A site that mixes greasy side chains, exposed backbone and charged groups poses an awkward chemical problem: a binder has to cover the oily parts without leaving polar groups stranded away from water. The site here lay on a 5-oxoprolinase subunit B family protein from Actinomycetes, and the binder was a three-helix miniprotein of 63 residues. All structures and binding effects described here were computed, not measured.

Target sequence: MTFAPGAGGVVRRLIGETLAGLDGDGAGAARAAGALVTIPVRYDGPDLAEVARRSGLTAAEVVSRHCAPTYVAEFIGFAPGFAYLGGLDPALRLPRLESPRTRVPAGAVGIAGDYTAVYPRPSPGGWLLLGTTTMTLFDLAEDPPTPLRAGARVRFEAIG

Starting binder: GFSKEEELFADFIEALKNSDLEEAKEAYKEFVEYLEKYFGIYIDEFEFDEIIEEWKEYVRRLQ

Co-folded model of the target and the binder:
């Protein structure tokens, strides 16, 4: 079975409209599509060297290519604030770890397959970890509780 | 159509919106099993209740 051209955008829009309806006041997906979230990242991840080796790049080139795109939050998943960010450079599209880590910290920046994401909470995980951010991705004390709703535009900025 | 992960997530969110906690836990478990298999996202079962409560409160805040 093949998906019709453009059909994936319709599906994501419907899910985004469901969450936007929960947001109230008519400011949901359209507002999110216009906003840019910049996430500061220290590229000190335990898998950075391995990603460089497997992609045929230097570590600096991995960082540069991870920072270059403007990503789109295509889907919000396992926990609030966890957004699957589409737009990953093809050279960085590597499979997840065969044996997951028992604990990935909150703020970990990872890649797997077509996606990059930031873990909003500690959890076990199999994504390849490039770095960390101290930016809070989900906090019920904030309004909104997360900047990463479906359709949000995201860039990573290397620090340190 | 919807991807499988999108369908499973929608089922979970609908159960939360209907305040059907048992249905929500079942839907969330199925969603997590799919995420583990195809996306490499692993969630400790002992964390399920806490994460579901975070989603419930987030959904409530959006209404």
């Amino acid at each position: 079975m093949t998906f019709a051209p453009g059909a994936g955008g319709v599906v994501r829009r419907l899910i985004g409209e469901t969450l936007a309806g929960l947001d109230g006041d008519g400011a949901g997906a359209a507002r999110a599509a216009g906003a840019l979230v910049t996430i500061p990242v220290r590229y000190d991840g335990p898998d950075l060297a391995e990603v460089a080796r497997r992609s045929g790049l230097t570590a600096a080139e991995v960082v540069s290519r991870h920072c270059a795109p403007t990503y789109v939050a295509e889907f919000i998943g396992f926990a609030p604030g966890f957004a699957y960010l589409g737009g990953l450079d093809p050279a960085l599209r590597l499979p997840r770890l065969e044996s997951p880590r028992t604990r990935v910290p909150a703020g970990a920046v990872g890649i797997a397959g077509d996606y990059t994401a930031v873990y909003p909470r500690p959890s076990p995980g199999g994504w390849l970890l490039l770095g960390t951010t101290t930016m809070t991705l989900f906090d019920l004390a904030e309004d909104p509780p997360t900047p990463l709703r479906a359709g949000a535009r995201v860039r990573f900025e290397a620090i340190g | 159509g919807f991807s499988k992960e999108e369908e499973l997530f929608a089922d979970f969110i609908e159960a939360l919106k209907n305040s059907d906690l048992e249905e929500a836990k079942e839907a969330y478990k199925e969603f997590v099993e799919y995420l583990e298999k195809y996306f490499g996202i692993y969630i400790d079962e002992f964390e399920f209740d806490e994460i579901i409560e975070e989603w419930k409160e987030y959904v409530r805040r959006l209404q």

Each design was made from the working design, the best so far, and compared with it. The first changed Glu6 to Tyr in the binder's first helix, where the glutamate had rested against target Ile15. Predicted binding was reduced. No reliable bound arrangement emerged, so the cause was unclear, and the mutation was dropped.

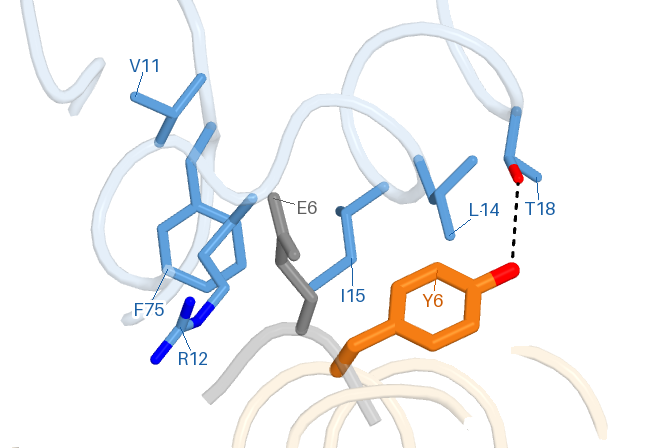
Glu6 to Tyr near target Ile15 and Phe75, with the old side chain gray, the new one orange and target residues blue. Each close-up shows one of several predicted models, with close polar atoms joined by dashes; some don't hold up in repeat predictions, and the text doesn't count them.

Next came Glu50 to Asp and Leu62 to Ala, both in the third helix. Glu50 had formed a salt bridge with target Arg121, while Leu62 had no consistent partner. Computed binding went down sharply, and the binder could not be placed with confidence. The shorter aspartate may have fallen short of the arginine, though either mutation could have been responsible.

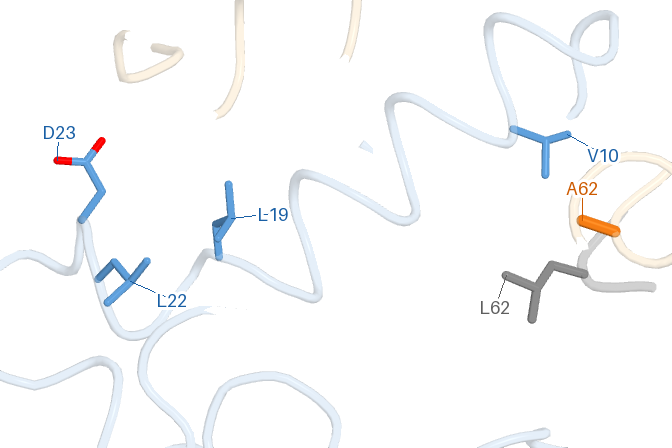
Leu62 to Ala near target Leu19 and Leu22.

Another pair changed Gly1 to Ser and Tyr28 to Gln. The terminal glycine had made no lasting contact, whereas Tyr28, in the second helix, hydrogen-bonded to the backbone of target Phe78. The pair was predicted to be very harmful, leaving no dependable model of the complex. Suspicion fell on the lost tyrosine, although this design could not separate the two.

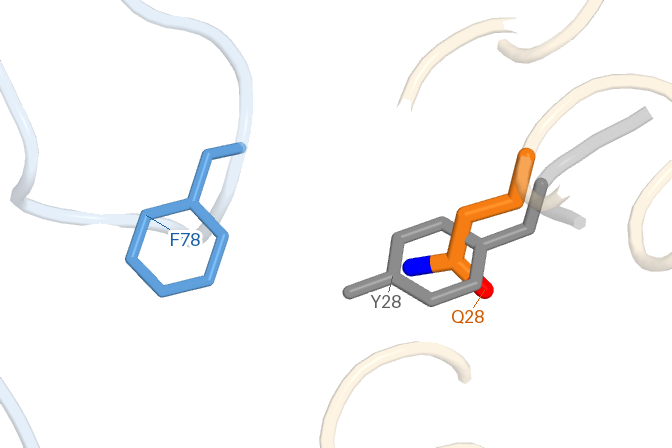
Tyr28 to Gln beside target Phe78.

Tyr28 to Asp tested that hydrogen-bonding position alone. It was predicted to impair binding severely, again without a trustworthy structure. Glutamine and aspartate are both polar, but neither has tyrosine's long, rigid ring, which probably delivered the hydroxyl to the target backbone. Tyr28 stayed.

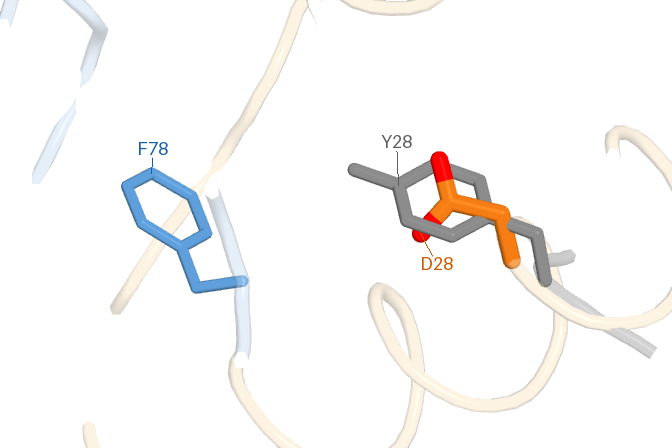
Tyr28 to Asp beside target Phe78.

In the third helix, Glu54 to Leu replaced a residue that lay against target Pro80 and formed a salt bridge with Arg121. The mutation was predicted to destabilize the complex. The new contacts were uncertain, but leucine could offer the arginine no countercharge.

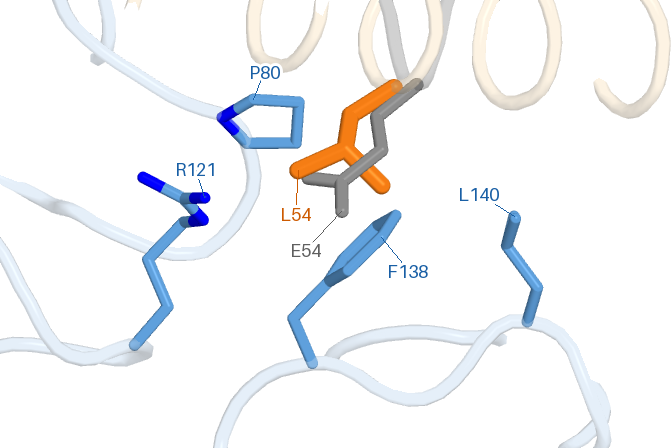
Glu54 to Leu near target Pro80, Arg121 and Phe138.

Phe9 to Leu altered a first-helix residue that sat on target Leu19. Predicted binding was improved. The binder shifted, and Leu9 touched target Leu22 and Phe75 as well as Leu19, while binder Phe2 gained contact with target Arg12, Gly16 and Leu19. A smaller hydrophobic side chain seemingly let the helices settle together better. This became the working design.

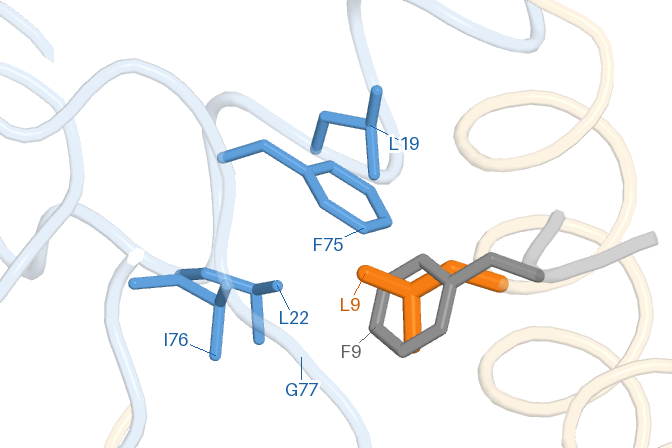
Phe9 to Leu among target Leu19, Leu22 and Phe75.

After that shift, binder Glu6 lay against target Leu19 and Phe75, and the next design changed Glu6 to Leu. Computed binding dropped steeply, with no convincing bound structure. The greasy neighbors did not explain this. Since tyrosine had also lost ground here, the position may have needed a charged or water-friendly tip.

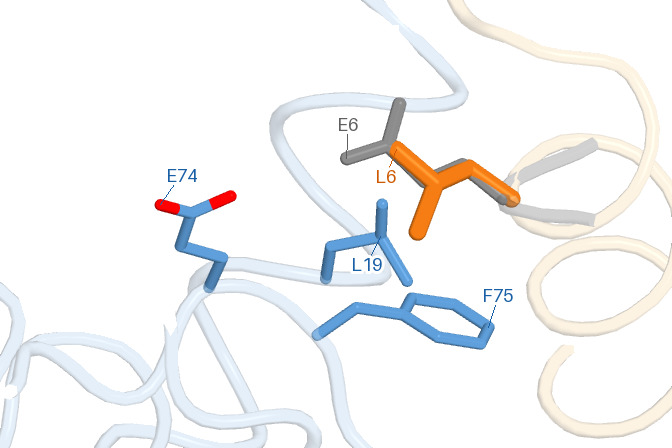
Glu6 to Leu, overlaid on the earlier pose near target Leu19 and Phe75.

Arg61 to Ile came near the end of the third helix. The arginine had hydrogen-bonded to the backbone of target Leu140 and Glu142, paired with Asp143 and leaned on Pro145. The swap was predicted to be harmful. The binder moved, and Ile61 touched only Leu140, presumably because a hydrocarbon could not replace the arginine's charge and hydrogen bonds. Arg61 was kept.

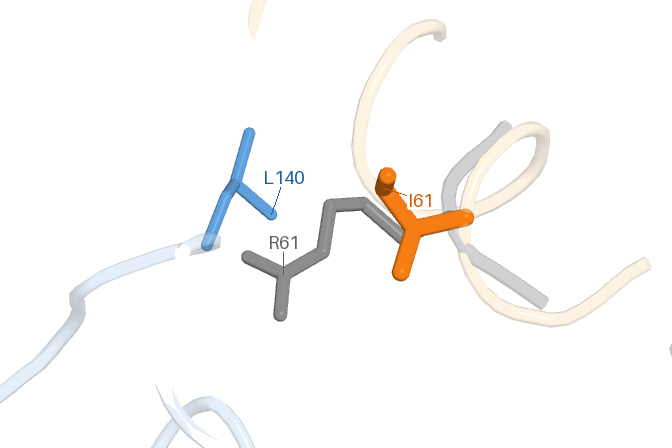
Arg61 to Ile beside target Leu140, with the old binder overlaid on the new pose.

Ile41 to Trp and Trp55 to Leu were made together. Ile41, in the loop after the second helix, had nestled among target Phe78, Phe82, Tyr119 and Trp127. Trp55, in the third helix, had covered target Leu22, Ile76, Phe78, Ala79 and Pro80 and hydrogen-bonded to the Phe78 backbone. Predicted binding was greatly reduced, and no clear placement was found. Crowding at position 41 and loss of the indole at 55 were both plausible causes.

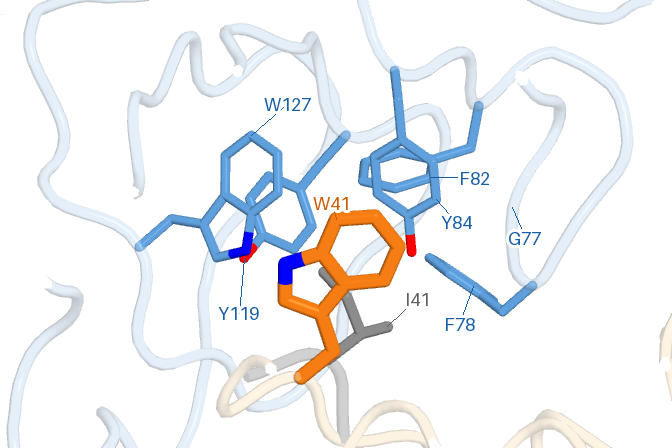
Ile41 to Trp, overlaid on the earlier pose among target Phe78, Phe82, Tyr119 and Trp127.

The following design combined Phe31 to Lys with Ile41 to Glu. Phe31, in the second helix, had lain on target Phe75 and Gly77, and Ile41 occupied the same aromatic cluster as before. Together they were predicted to stabilize the complex. Lys31 hydrogen-bonded to the backbone of target Ile76 and Gly77. Glu41 fitted against Gly77, Phe78, Phe82 and Tyr84, hydrogen-bonding to the Phe78 backbone and to Tyr84. The pair probably satisfied polar groups that hydrophobic residues had merely covered, though neither could claim the gain alone. Both entered the working design.

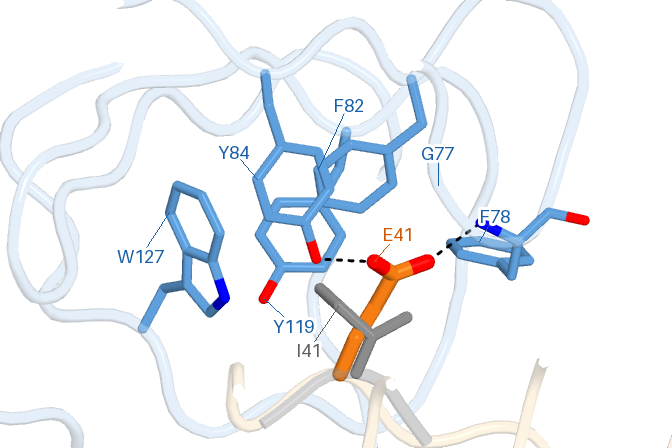
Ile41 to Glu among target Gly77, Phe78, Phe82 and Tyr84.

Glu41 to Lys, with Asp44 to Ile, then reversed the charge at that hydrogen-bonding position and replaced a loop residue that only grazed target Pro124. The combination was predicted to impair binding badly and gave no credible complex. Lysine cannot accept hydrogen bonds as glutamate does, but Ile44 may have contributed too.

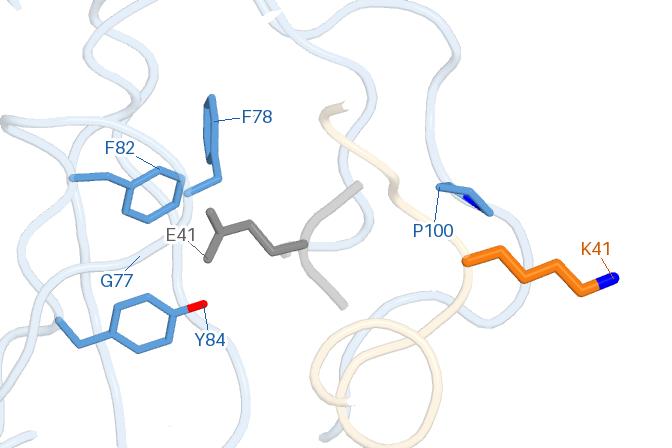
Glu41 to Lys, overlaid on the earlier pose near target Phe78, Phe82 and Tyr84.

Glu54 to Leu was tried again in the updated binder, where the glutamate paired with target Arg121 and touched Phe138. Computed binding fell a long way, and the binder's position was unresolved. The same direction in two backgrounds suggested that the salt bridge mattered more than added grease.

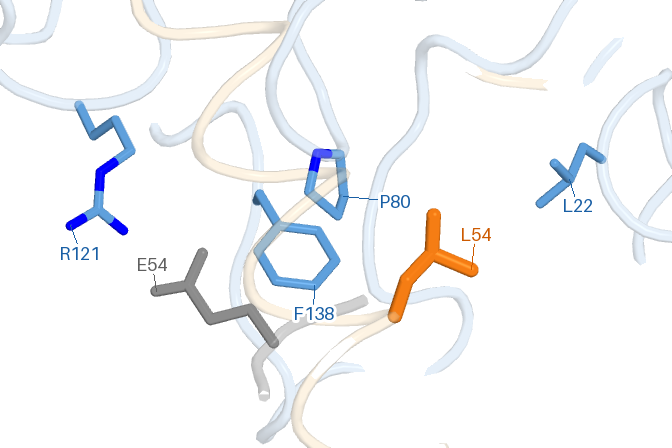
Glu54 to Leu, overlaid on the earlier pose near target Arg121 and Phe138.

Glu41 to Val, on its own, replaced the side chain bonded to target Tyr84 and the Phe78 backbone. It was predicted to be strongly harmful. Valine touched target Phe78, Phe82 and Trp127 but made neither hydrogen bond, and the first helix lost contacts too. With binder Lys31 present, at least, the glutamate's polar tip appeared important.

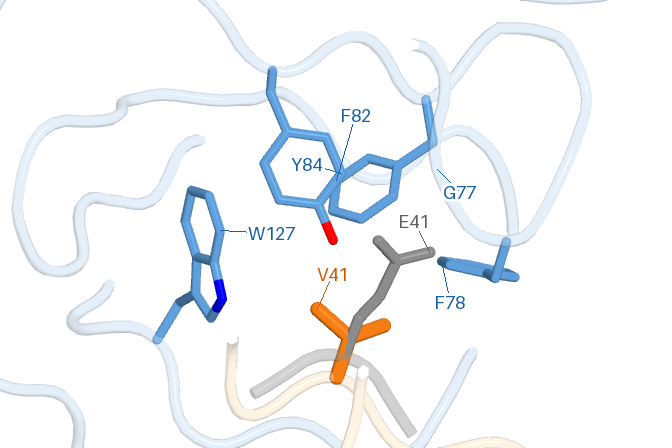
Glu41 to Val among target Phe78, Phe82, Tyr84 and Trp127.

Lys17 to Ser was paired with Phe39 to Glu. Lys17, in the first helix, had just brushed target Glu17 and Thr18. Phe39, ending the second helix, had pressed against target Phe75, Tyr84 and Tyr115, its backbone hydrogen-bonded to Trp127. Predicted binding was much reduced, with no firm structure to inspect. Putting a charge in place of a ring among aromatics was the likelier culprit, but was not tested alone.

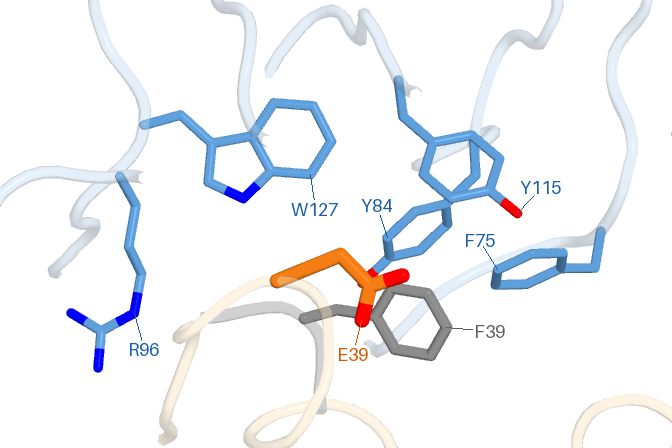
Phe39 to Glu near target Phe75, Tyr84, Tyr115 and Trp127.

Tyr58 to Gln removed a third-helix ring that spanned target Leu22, Pro80, Phe138, Pro145 and Thr146. This was predicted to destabilize the complex markedly, and the resulting model was unreliable. A slim polar side chain probably could not fill such a broad, mostly nonpolar hollow. The tyrosine remained.

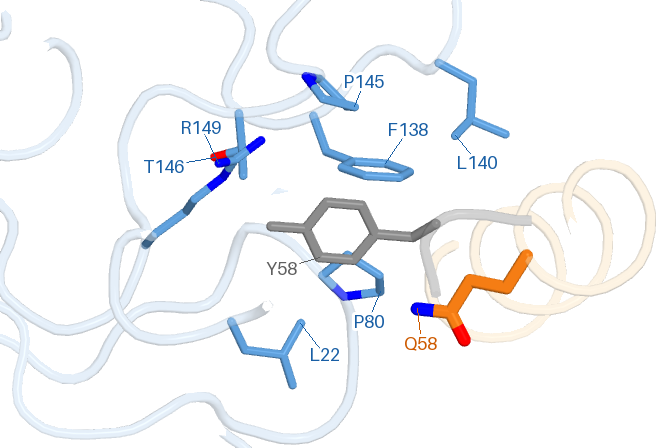
Tyr58 to Gln, overlaid on the earlier pose among target Leu22, Pro80, Phe138 and Pro145.

Phe39 to His returned to the ring lying against target Phe75, Tyr84 and Tyr115. Computed binding went up. His39 kept the contacts with Phe75 and Tyr84 and the backbone hydrogen bond to Trp127, but no longer reached Tyr115. No added contact explained the gain; perhaps a smaller, more polar ring suited the spot. His39 joined the working design.

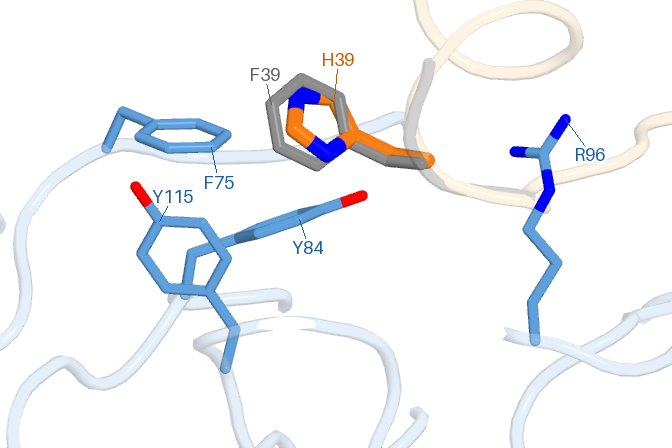
Phe39 to His near target Phe75, Tyr84 and Tyr115.

Glu5 to Met changed a first-helix residue resting on target Phe75. It was predicted to impair binding. Methionine still touched Phe75, but binder Phe2 and Ala10 lost their hold on target Ile15, and Ala10 also left Leu19. A loosened first helix may have outweighed new contacts with target Pro124 and Leu140, and the mutation was discarded.

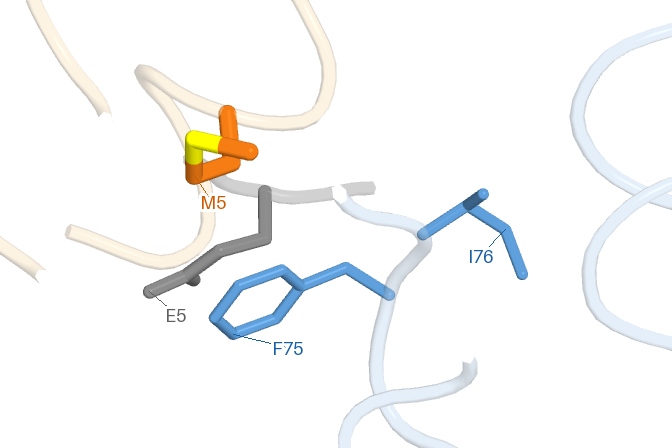
Glu5 to Met beside target Phe75 and Ile76.

The best design overall therefore carried Phe9 to Leu, Phe31 to Lys, Phe39 to His and Ile41 to Glu. Its predicted binding was greatly improved over the start, and its interface was modelled with confidence.

Final binder: GFSKEEELLADFIEALKNSDLEEAKEAYKEKVEYLEKYHGEYIDEFEFDEIIEEWKEYVRRLQ

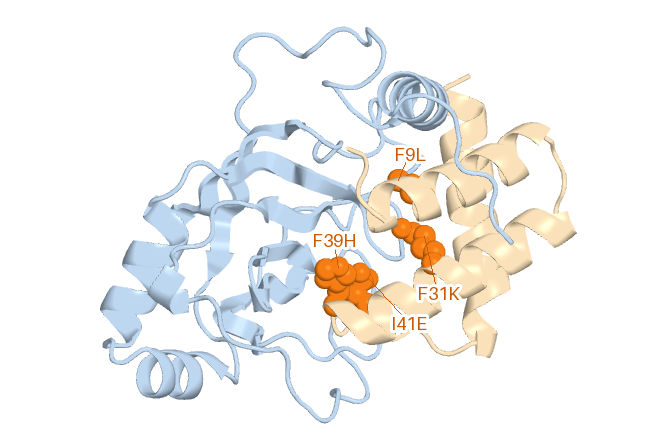
The final complex, with the target pale blue, the binder pale orange and side chains that differ from the start as orange spheres.

For this target, the predictions favored hydrogen bonds to the exposed backbone from Ile76 to Phe78, supplied by binder Tyr28, Lys31, Glu41 and Trp55, with Glu41 also bonding to target Tyr84. Around that center, they favored a compact leucine at binder position 9 against target Leu19 and Leu22, a histidine ring at 39 beside target Phe75 and Tyr84, and a broad aromatic at 58 over target Pro80 and Phe138. They also favored charge partners: glutamate at binder position 54, and probably 50, for target Arg121, and arginine at 61 for target Asp143 and the nearby backbone. They disfavored trading the rings at 28 and 58 for smaller polar groups, and replacing binder Glu5, Glu6, Glu41, Glu54 or Arg61 with more hydrophobic side chains, even where the neighboring surface looked oily.